Target: DUF4265 domain-containing protein from Paenibacillus baekrokdamisoli: MQLCFDGMGREIEILDVTQIDVDTVRMEENPIFTDRVSFGDIIKVREDKDTYHYIETLKKSKLARYTWLLTKEASESQALMELKNQVMRMNGNFQQVFGGLVIINVPVDSEFNVEEAINNIVER
Binder, a nanobody, starting design: QVQLVESGGGLVQAGGSLRLSCAASGSISNILAMGWYRQAPGKQRELVAAIDLYDITKYADSVKGRFTISRDNAKNTVYLQMNSLKPGDTAVYYCNLVDFPLNKVTQYWGQGTQVTVSS

Backbone model:
Amino acid sequence: MQLCFDGMGREIEILDVTQIDVDTVRMEENPIFTDRVSFGDIIKVREDKDTYHYIETLKKSKLARYTWLLTKEASESQALMELKNQVMRMNGNFQQVFGGLVIINVPVDSEFNVEEAINNIVER
Amino acid sequence: QVQLVESGGGLVQAGGSLRLSCAASGSISNILAMGWYRQAPGKQRELVAAIDLYDITKYADSVKGRFTISRDNAKNTVYLQMNSLKPGDTAVYYCNLVDFPLNKVTQYWGQGTQVTVSS
């Protein structure tokens, strides 16, 4: 779905969604250029031609969102692959874009310290 | 603010070549990626080619082997060499820059340059 979050039609992303109702979708990935909406959120949208404009969040997911820029070595590491598997096992989400940009969603009530896990992967 | 200035578009016959350039200026922090998107009338904007901060390239399947993206980091400039052009390549081509200022992912778009491929 082609989505716009800036209210002016300038910031457009093509994002996976699940259709809930005629004007309502659940986000199946994080928008990259906004923190307003995250993976798992249920949002109301309005269609204008081929673009769907964000109107409001109807229900926020119970996931915390984290973003890091990793080095090439860290982004290709076995440790990052293991972290991805762990995040997915706890019903989180893992996105990697632009080579080294990593976005992670984990349950807000999780005892898993995602920041510590990333710090152990990241080179000093 | 970041400003993107595109050049190199125009009219060309099928089988011909064009080279697009995009120069970035302004308040740039950490460029994550630069690239080229295109939009034909009545279609969604689509990725053509991108190059990330590690010089890893990505291409649309429809342009692989014909188009080459490159950059000059000293000039904050990205290039798109377009060879063996086809009428289906006709579109407005937009430069895109992705920056990471203050831990926020931000993108900028150029104004677009028209590429028209005649049969």
Every structure and every binding change below comes from a computer model; nothing was measured in a lab. Residues are numbered sequentially along each chain.

Candidate 1: L32W/Y54D

Q: I'm tempted to drop L32W/Y54D from the panel. Would that mean missing a better predicted binder? In the starting design, L32 (CDR1) packs against the target's L69, F98 and L101. Y54 (CDR2) hydrogen-bonds to the backbone of target L70 and K72 and packs against T71, K72, G99 and G100.

A: No, drop it; predicted binding falls sharply, and the starting design remains the running best. The model can't place either new side chain with confidence, so there are no new contacts to read. One likely factor is that D54 replaces a broad aromatic ring with a small charged group, but the two mutations can't be separated.

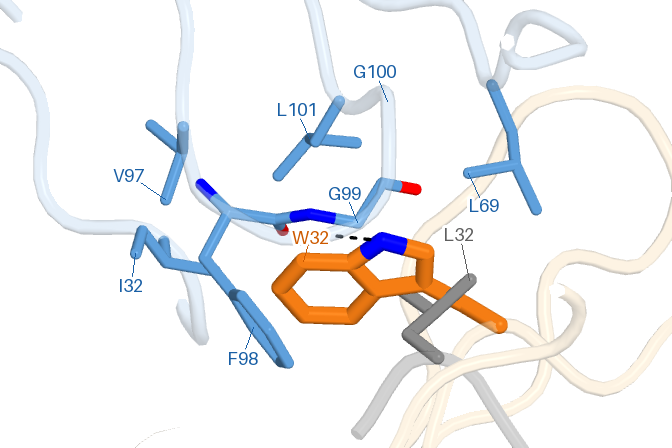
Close-up of L32W, with the old side chain gray, the new one orange and target residues including L69, F98 and L101 blue. In every panel, a dashed line is a polar contact in that particular model; the text follows the consensus of the predictions, so the two can differ.

Candidate 2: V98I

Q: Is V98I harmful or helpful to predicted binding? V98 sits in CDR3 and packs against two aromatic residues of the target, F33 and F98.

A: Neither, apparently; the prediction is about the same, so V98 stays in the running best. I98 keeps both contacts. Elsewhere, the binder's Q44 gains a hydrogen bond to target D50, while V105 loses its packing on L101. Isoleucine is only slightly larger than valine and just as greasy, which probably explains the small effect.

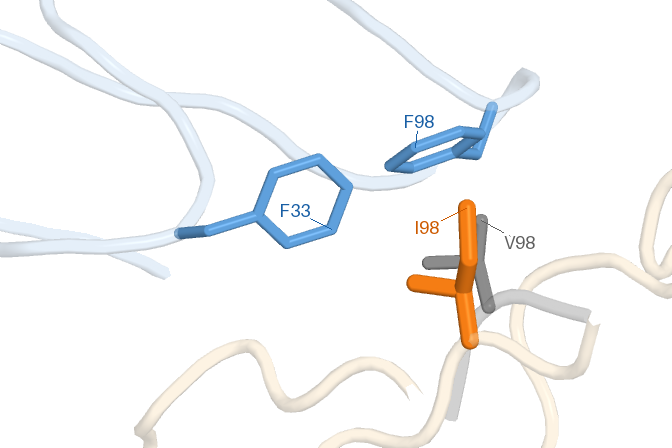
Close-up of V98I beside target residues F33 and F98.

Candidate 3: V98F/Q107T

Q: Weaker or stronger, as modelled: the binder with V98F/Q107T? Both positions are in CDR3. V98 packs against the target's F33 and F98, and Q107 also packs against F33.

A: Weaker, and by a large margin in the prediction. The running best is still the starting design. Neither new side chain gets a confident position, so the contacts can't say what went wrong. Phenylalanine is much bulkier than valine and may not fit here, but Q107T could share the blame.

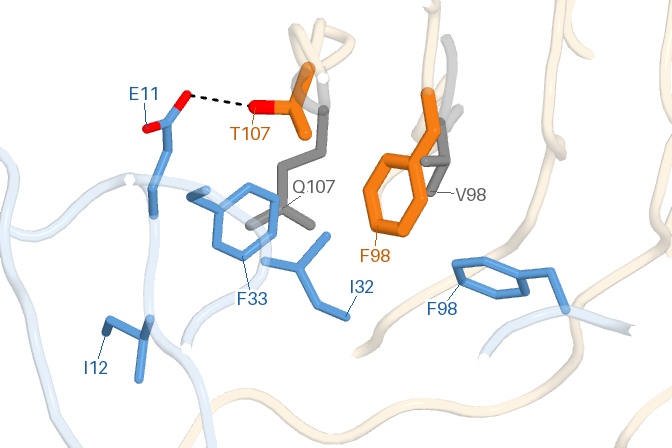
Close-up of V98F and Q107T, with target residues E11, I12, I32, F33 and F98.

Candidate 4: L32Q/Y54S/V105M

Q: Say we engineered L32Q/Y54S/V105M into the binder. Gain, loss, or no real change in predicted binding? L32 packs against target L69, F98 and L101. Y54 hydrogen-bonds to the backbone of L70 and K72 and packs against T71, K72, G99 and G100. V105 (CDR3) packs against I32, F33 and L101.

A: Loss, and a large one by the model's estimate. The starting design stays in place. None of the three new side chains is placed confidently. L32Q puts a polar group where a greasy one met greasy neighbors, and Y54S removes a whole ring. Either could plausibly hurt, but the trio was only tried together.

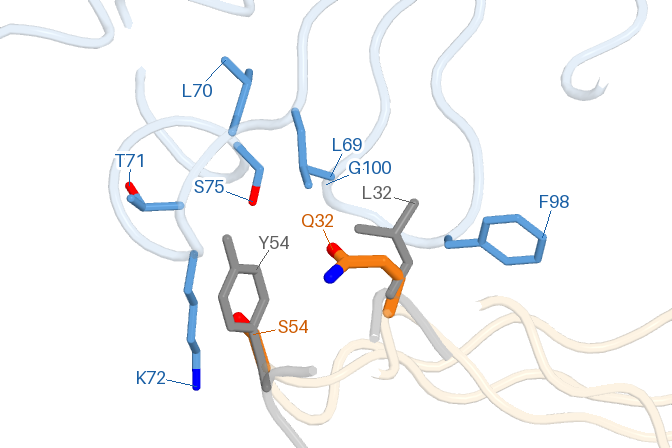
Close-up of L32Q and Y54S, with target residues including L69, T71, K72 and F98.

Candidate 5: N30S/A33S/Y54F

Q: I'm tempted to drop N30S/A33S/Y54F from the panel. Would that mean missing a better predicted binder? N30 (CDR1) has no steady target contact, and A33 (CDR1) packs against target F98. Y54 hydrogen-bonds to the backbone of L70 and K72 and packs against T71, K72, G99 and G100.

A: Yes, keep it; predicted binding improves, and all three mutations enter the running best. S30 now just grazes L69, and S33 still packs against F98. F54 gives up the hydrogen bonds but keeps its packing and adds S75. Perhaps the greasier ring suits this spot, though the credit belongs to the set.

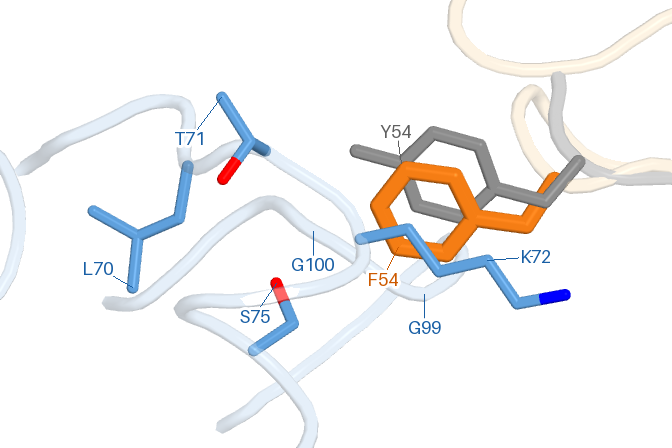
Close-up of Y54F, with target residues L70, T71, K72, S75, G99 and G100.

Candidate 6: S33F/L53D/F54Y

Q: Is S33F/L53D/F54Y harmful or helpful to predicted binding? S33 packs against target F98. L53 (CDR2) makes only light contact with L69, F98 and G100. F54 packs against T71, K72, S75, G99 and G100.

A: Harmful, apparently, with a large predicted drop. Candidate 5 remains the running best. The model is unsure where all three new side chains go. L53D places a negative charge near greasy L69 and F98, a likely source of trouble, but this candidate can't show which mutation matters most.

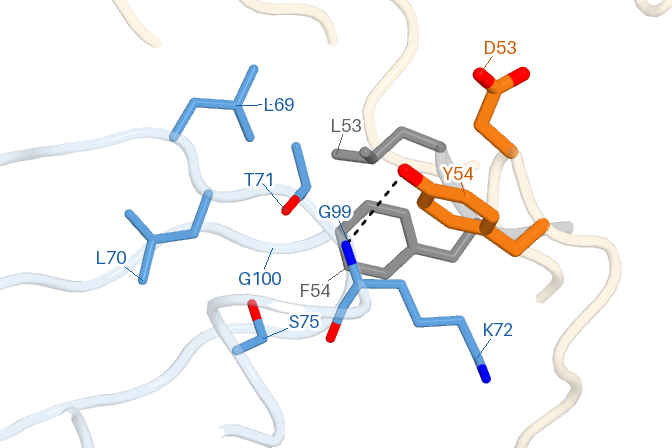
Close-up of L53D and F54Y, with target residues including L69, K72, S75 and G100.

Candidate 7: F54Y

Q: Weaker or stronger, as modelled: the binder with F54Y alone? In the running best, F54 packs against target T71, K72, S75, G99 and G100.

A: Weaker, the model predicts, so F54 stays. Y54 hydrogen-bonds to the backbone of L70, T71 and K72, but it no longer packs against S75. Here a single mutation is isolated, and added hydrogen bonds don't bring a predicted gain. One possible reason is that tyrosine's polar hydroxyl costs more to bury than it earns back.

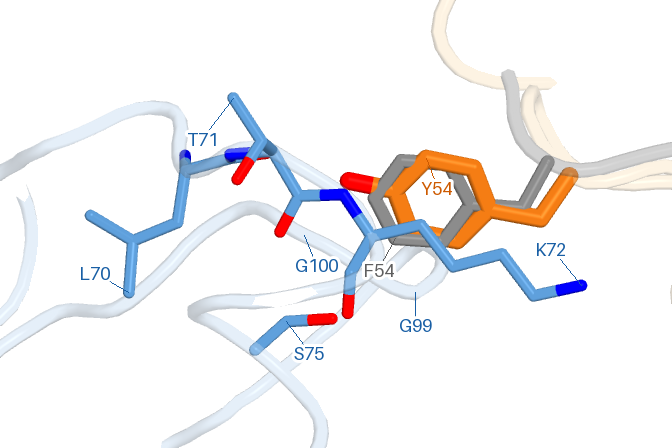
Close-up of F54Y, with target residues L70, T71, K72, S75, G99 and G100.

Candidate 8: D52S

Q: Say we engineered D52S into the binder. Gain, loss, or no real change in predicted binding? D52 is in CDR2 and packs against target F98.

A: Gain, according to the prediction, and S52 joins the running best. The new serine still packs against F98. What changes is next door: the backbone of L53 now forms a hydrogen bond with the backbone of F98. That extra bond may account for the improvement.

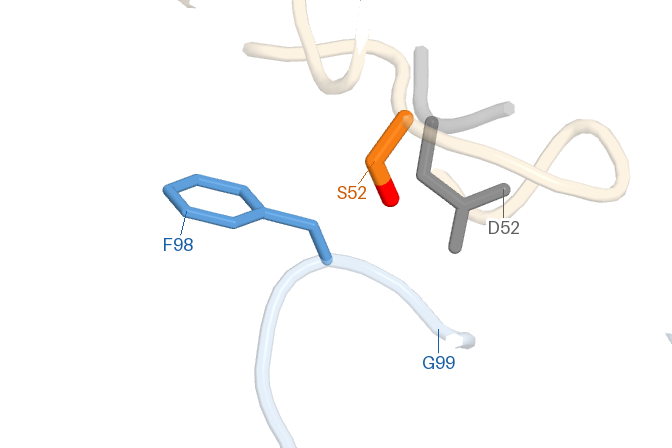
Close-up of D52S beside target residues F98 and G99.

Candidate 9: S52D/K58Y/V98A

Q: I'm tempted to drop S52D/K58Y/V98A from the panel. Would that mean missing a better predicted binder? S52D restores the starting residue, which packs against target F98 as S52 does. K58 (CDR2) has no steady target contact. V98 packs against F33 and F98.

A: No, drop it; predicted binding declines steeply, and candidate 8 remains the running best. D52 and A98 keep their packing partners, and Y58 finds none. V105 gains packing on L101, but the L53 backbone bond to F98 disappears. That loss, along with alanine's smaller greasy surface, may contribute; the shares are unknown.

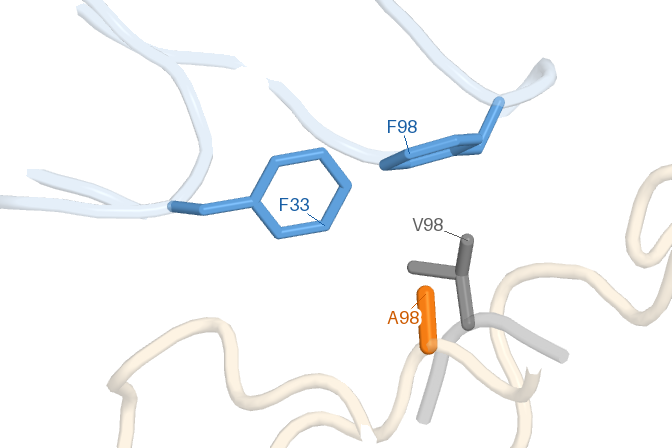
Close-up of V98A beside target residues F33 and F98.

Candidate 10: V98I

Q: Is V98I harmful or helpful to predicted binding, now that the running best has changed around it? V98 still packs against target F33 and F98.

A: Neither, apparently; the predicted result is about the same, and V98 is kept. I98 holds both contacts, while L32 loses its packing on L101. As before, the two side chains are probably too alike in size and greasiness to matter much.

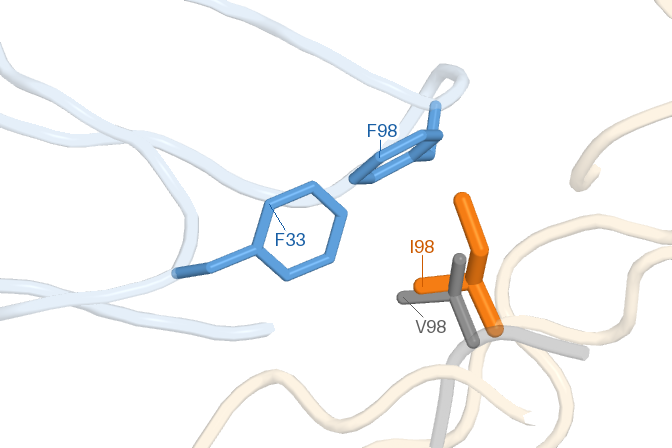
Close-up of V98I in the updated binder, beside target residues F33 and F98.

Candidate 11: L53G/F54W

Q: Weaker or stronger, as modelled: the binder with L53G/F54W? L53 shares a backbone hydrogen bond with target F98 and packs against G100. F54 packs against T71, K72, S75, G99 and G100.

A: Weaker, with a large predicted loss; the running best is unchanged. W54 reaches every residue F54 did, yet G53 has no steady contact left. V105 gains packing on L101, which doesn't make up for it. Losing the leucine side chain is a plausible cause, though tryptophan's extra bulk can't be ruled out.

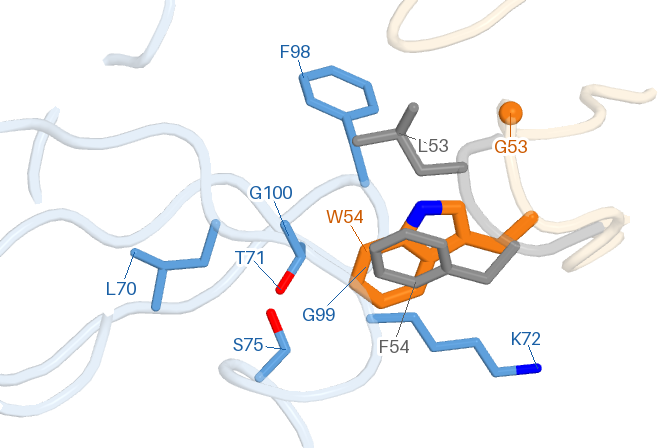
Close-up of L53G and F54W, with target residues including L70, K72, S75, F98 and G100.

Candidate 12: F100L

Q: Say we engineered F100L into the binder. Gain, loss, or no real change in predicted binding? F100 is in CDR3 and packs against target T67, L69 and L101.

A: Loss, in the model's view, so F100 stays. L100 only grazes L69. Elsewhere, Q39 gains a hydrogen bond to D50, Q107 gains one to the backbone of I12, and V105 packs against L101. L32 loses L101, and F54 loses S75. Leucine is probably too small to replace the aromatic ring.

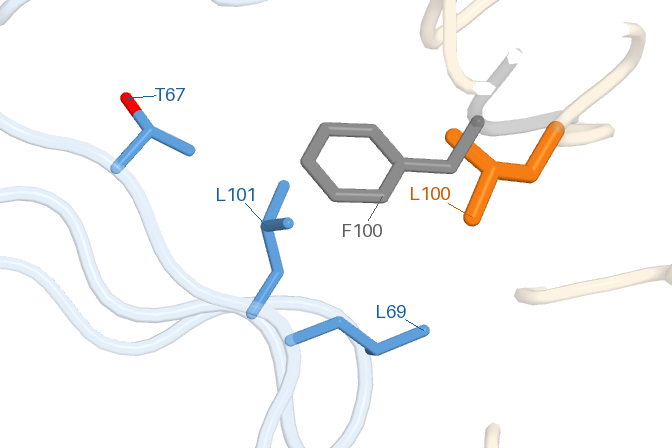
Close-up of F100L, with target residues T67, L69 and L101.

Candidate 13: N103G

Q: I'm tempted to drop N103G from the panel. Would that mean missing a better predicted binder? N103 is in CDR3 and has no steady contact with the target.

A: No, it's predicted to bind about the same, and N103 is retained. G103 doesn't touch the target steadily either, which fits the flat result.

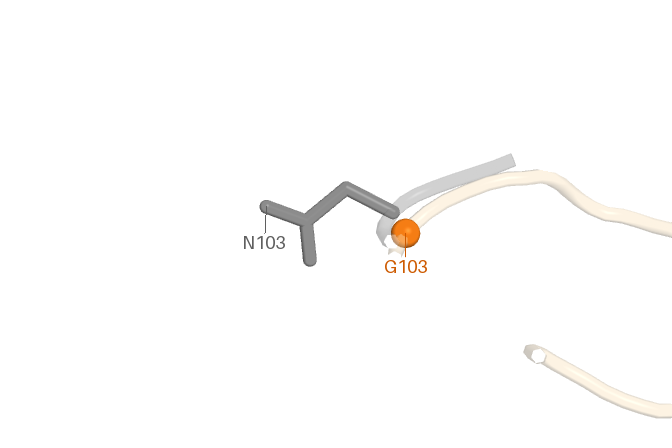
Close-up of N103G, with no target residue near enough to be drawn.

Candidate 14: S33G/F54Y

Q: Is S33G/F54Y harmful or helpful to predicted binding? S33 packs against target F98, and F54 packs against T71, K72, S75, G99 and G100.

A: Harmful, apparently; predicted binding gets worse, and candidate 8 is still the running best. G33 has no side chain to offer and loses F98. Y54 hydrogen-bonds to the backbone of L70 and K72 but drops S75 and G100. F54Y was also predicted to be worse alone, so S33G's own share is unclear.

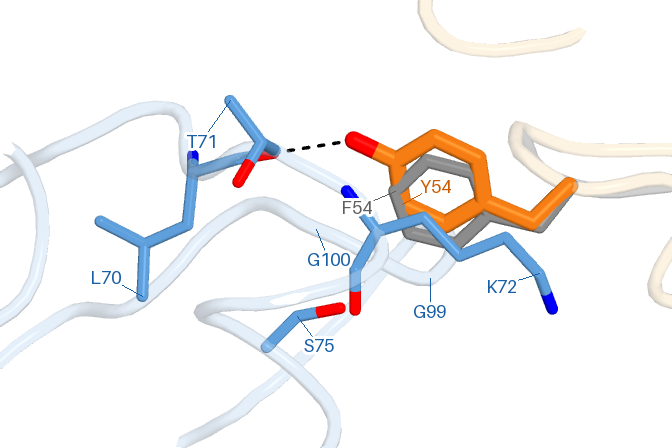
Close-up of F54Y from this pair, with target residues L70, T71, K72, S75, G99 and G100.

Candidate 15: S52E/P101G

Q: Weaker or stronger, as modelled: the binder with S52E/P101G? S52 packs against target F98. P101 (CDR3) has no steady target contact.

A: Stronger, by the prediction, and both mutations enter the running best. E52 still packs against F98, and G101 touches nothing steadily. The listed contacts therefore don't explain the gain, and the two mutations share the credit.

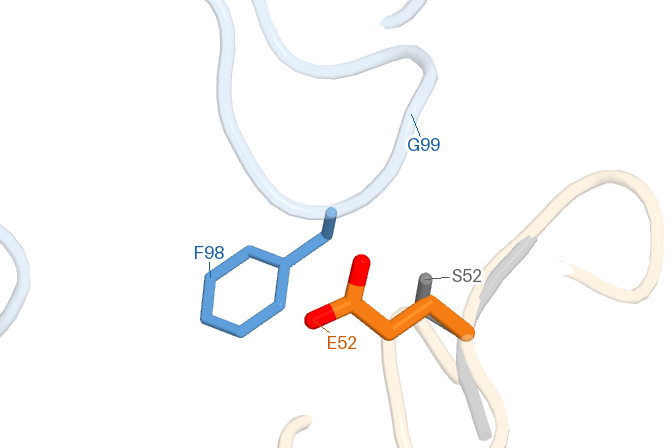
Close-up of S52E beside target residues F98 and G99.

Candidate 16: F54Y/V98I/Q107E

Q: Say we engineered F54Y/V98I/Q107E into the binder. Gain, loss, or no real change in predicted binding? F54 packs against target T71, K72, S75, G99 and G100, and V98 against F33 and F98. Q107 hydrogen-bonds to E11 and packs against F33.

A: Loss, the model suggests, so candidate 15 stands. Y54 hydrogen-bonds to the backbone of L70 and K72 but loses S75 and G100. I98 keeps its contacts. E107 keeps F33 but loses the bond to E11, perhaps because two negative charges repel. L32 also loses L101, and L53 loses G100. The mutations can't be fully separated.

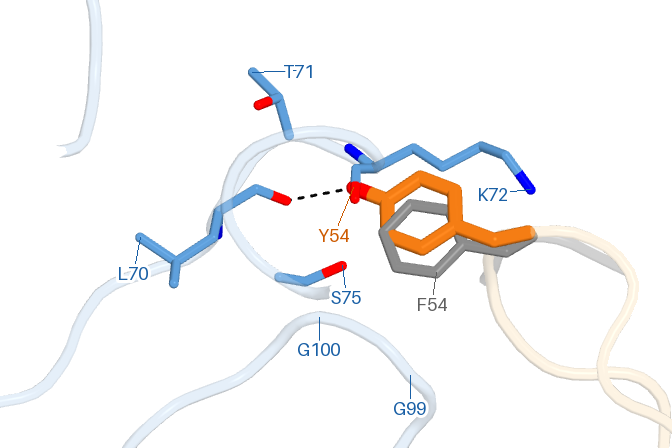
Close-up of F54Y from this trio, with target residues L70, T71, K72, S75, G99 and G100.

The overall best

Candidate 15 finishes as the overall best, predicted to bind far better than the starting design. It carries N30S, A33S, D52E, Y54F and P101G.

Final design: QVQLVESGGGLVQAGGSLRLSCAASGSISSILSMGWYRQAPGKQRELVAAIELFDITKYADSVKGRFTISRDNAKNTVYLQMNSLKPGDTAVYYCNLVDFGLNKVTQYWGQGTQVTVSS

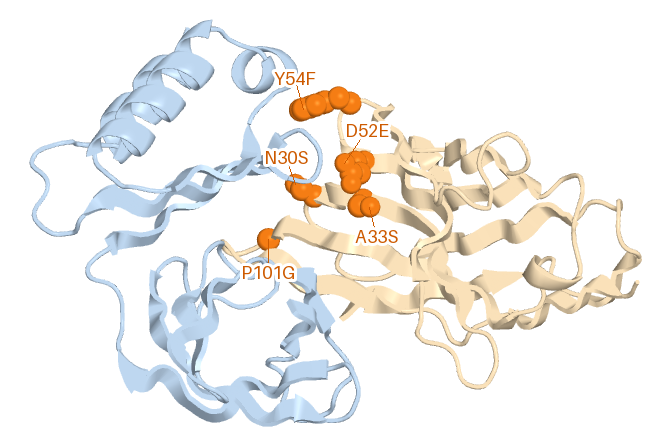
The whole final complex, target pale blue and binder pale orange, with side chains that differ from the start as orange spheres.

What this target wants from a binder

The predictions favor a greasy, well-fitted surface around the target's F33, L69, F98 and L101. At 54, they favor phenylalanine: tyrosine is predicted to be worse alone, despite its hydrogen bonds. At 100, keep the aromatic ring, since leucine alone is predicted to be weaker. At 98, valine and isoleucine look interchangeable; alanine and phenylalanine appear only in losing combinations.

At 52, serine beats aspartate in the model, and glutamate does better still, though alongside P101G. So negative charge alone doesn't decide this position. At 53, keep leucine; aspartate and glycine both come with large predicted losses, but never alone. The same caution applies to keeping L32, V105 and Q107, whose replacements were only tried in groups. Serine at 33 is a reasonable choice, but its own effect is untested.

Avoid trading packing for extra hydrogen bonds by default, and avoid putting charge or polarity against the greasy patch without checking the fit. Positions without steady contact, such as 103, offer little to gain from the one mutation tried there.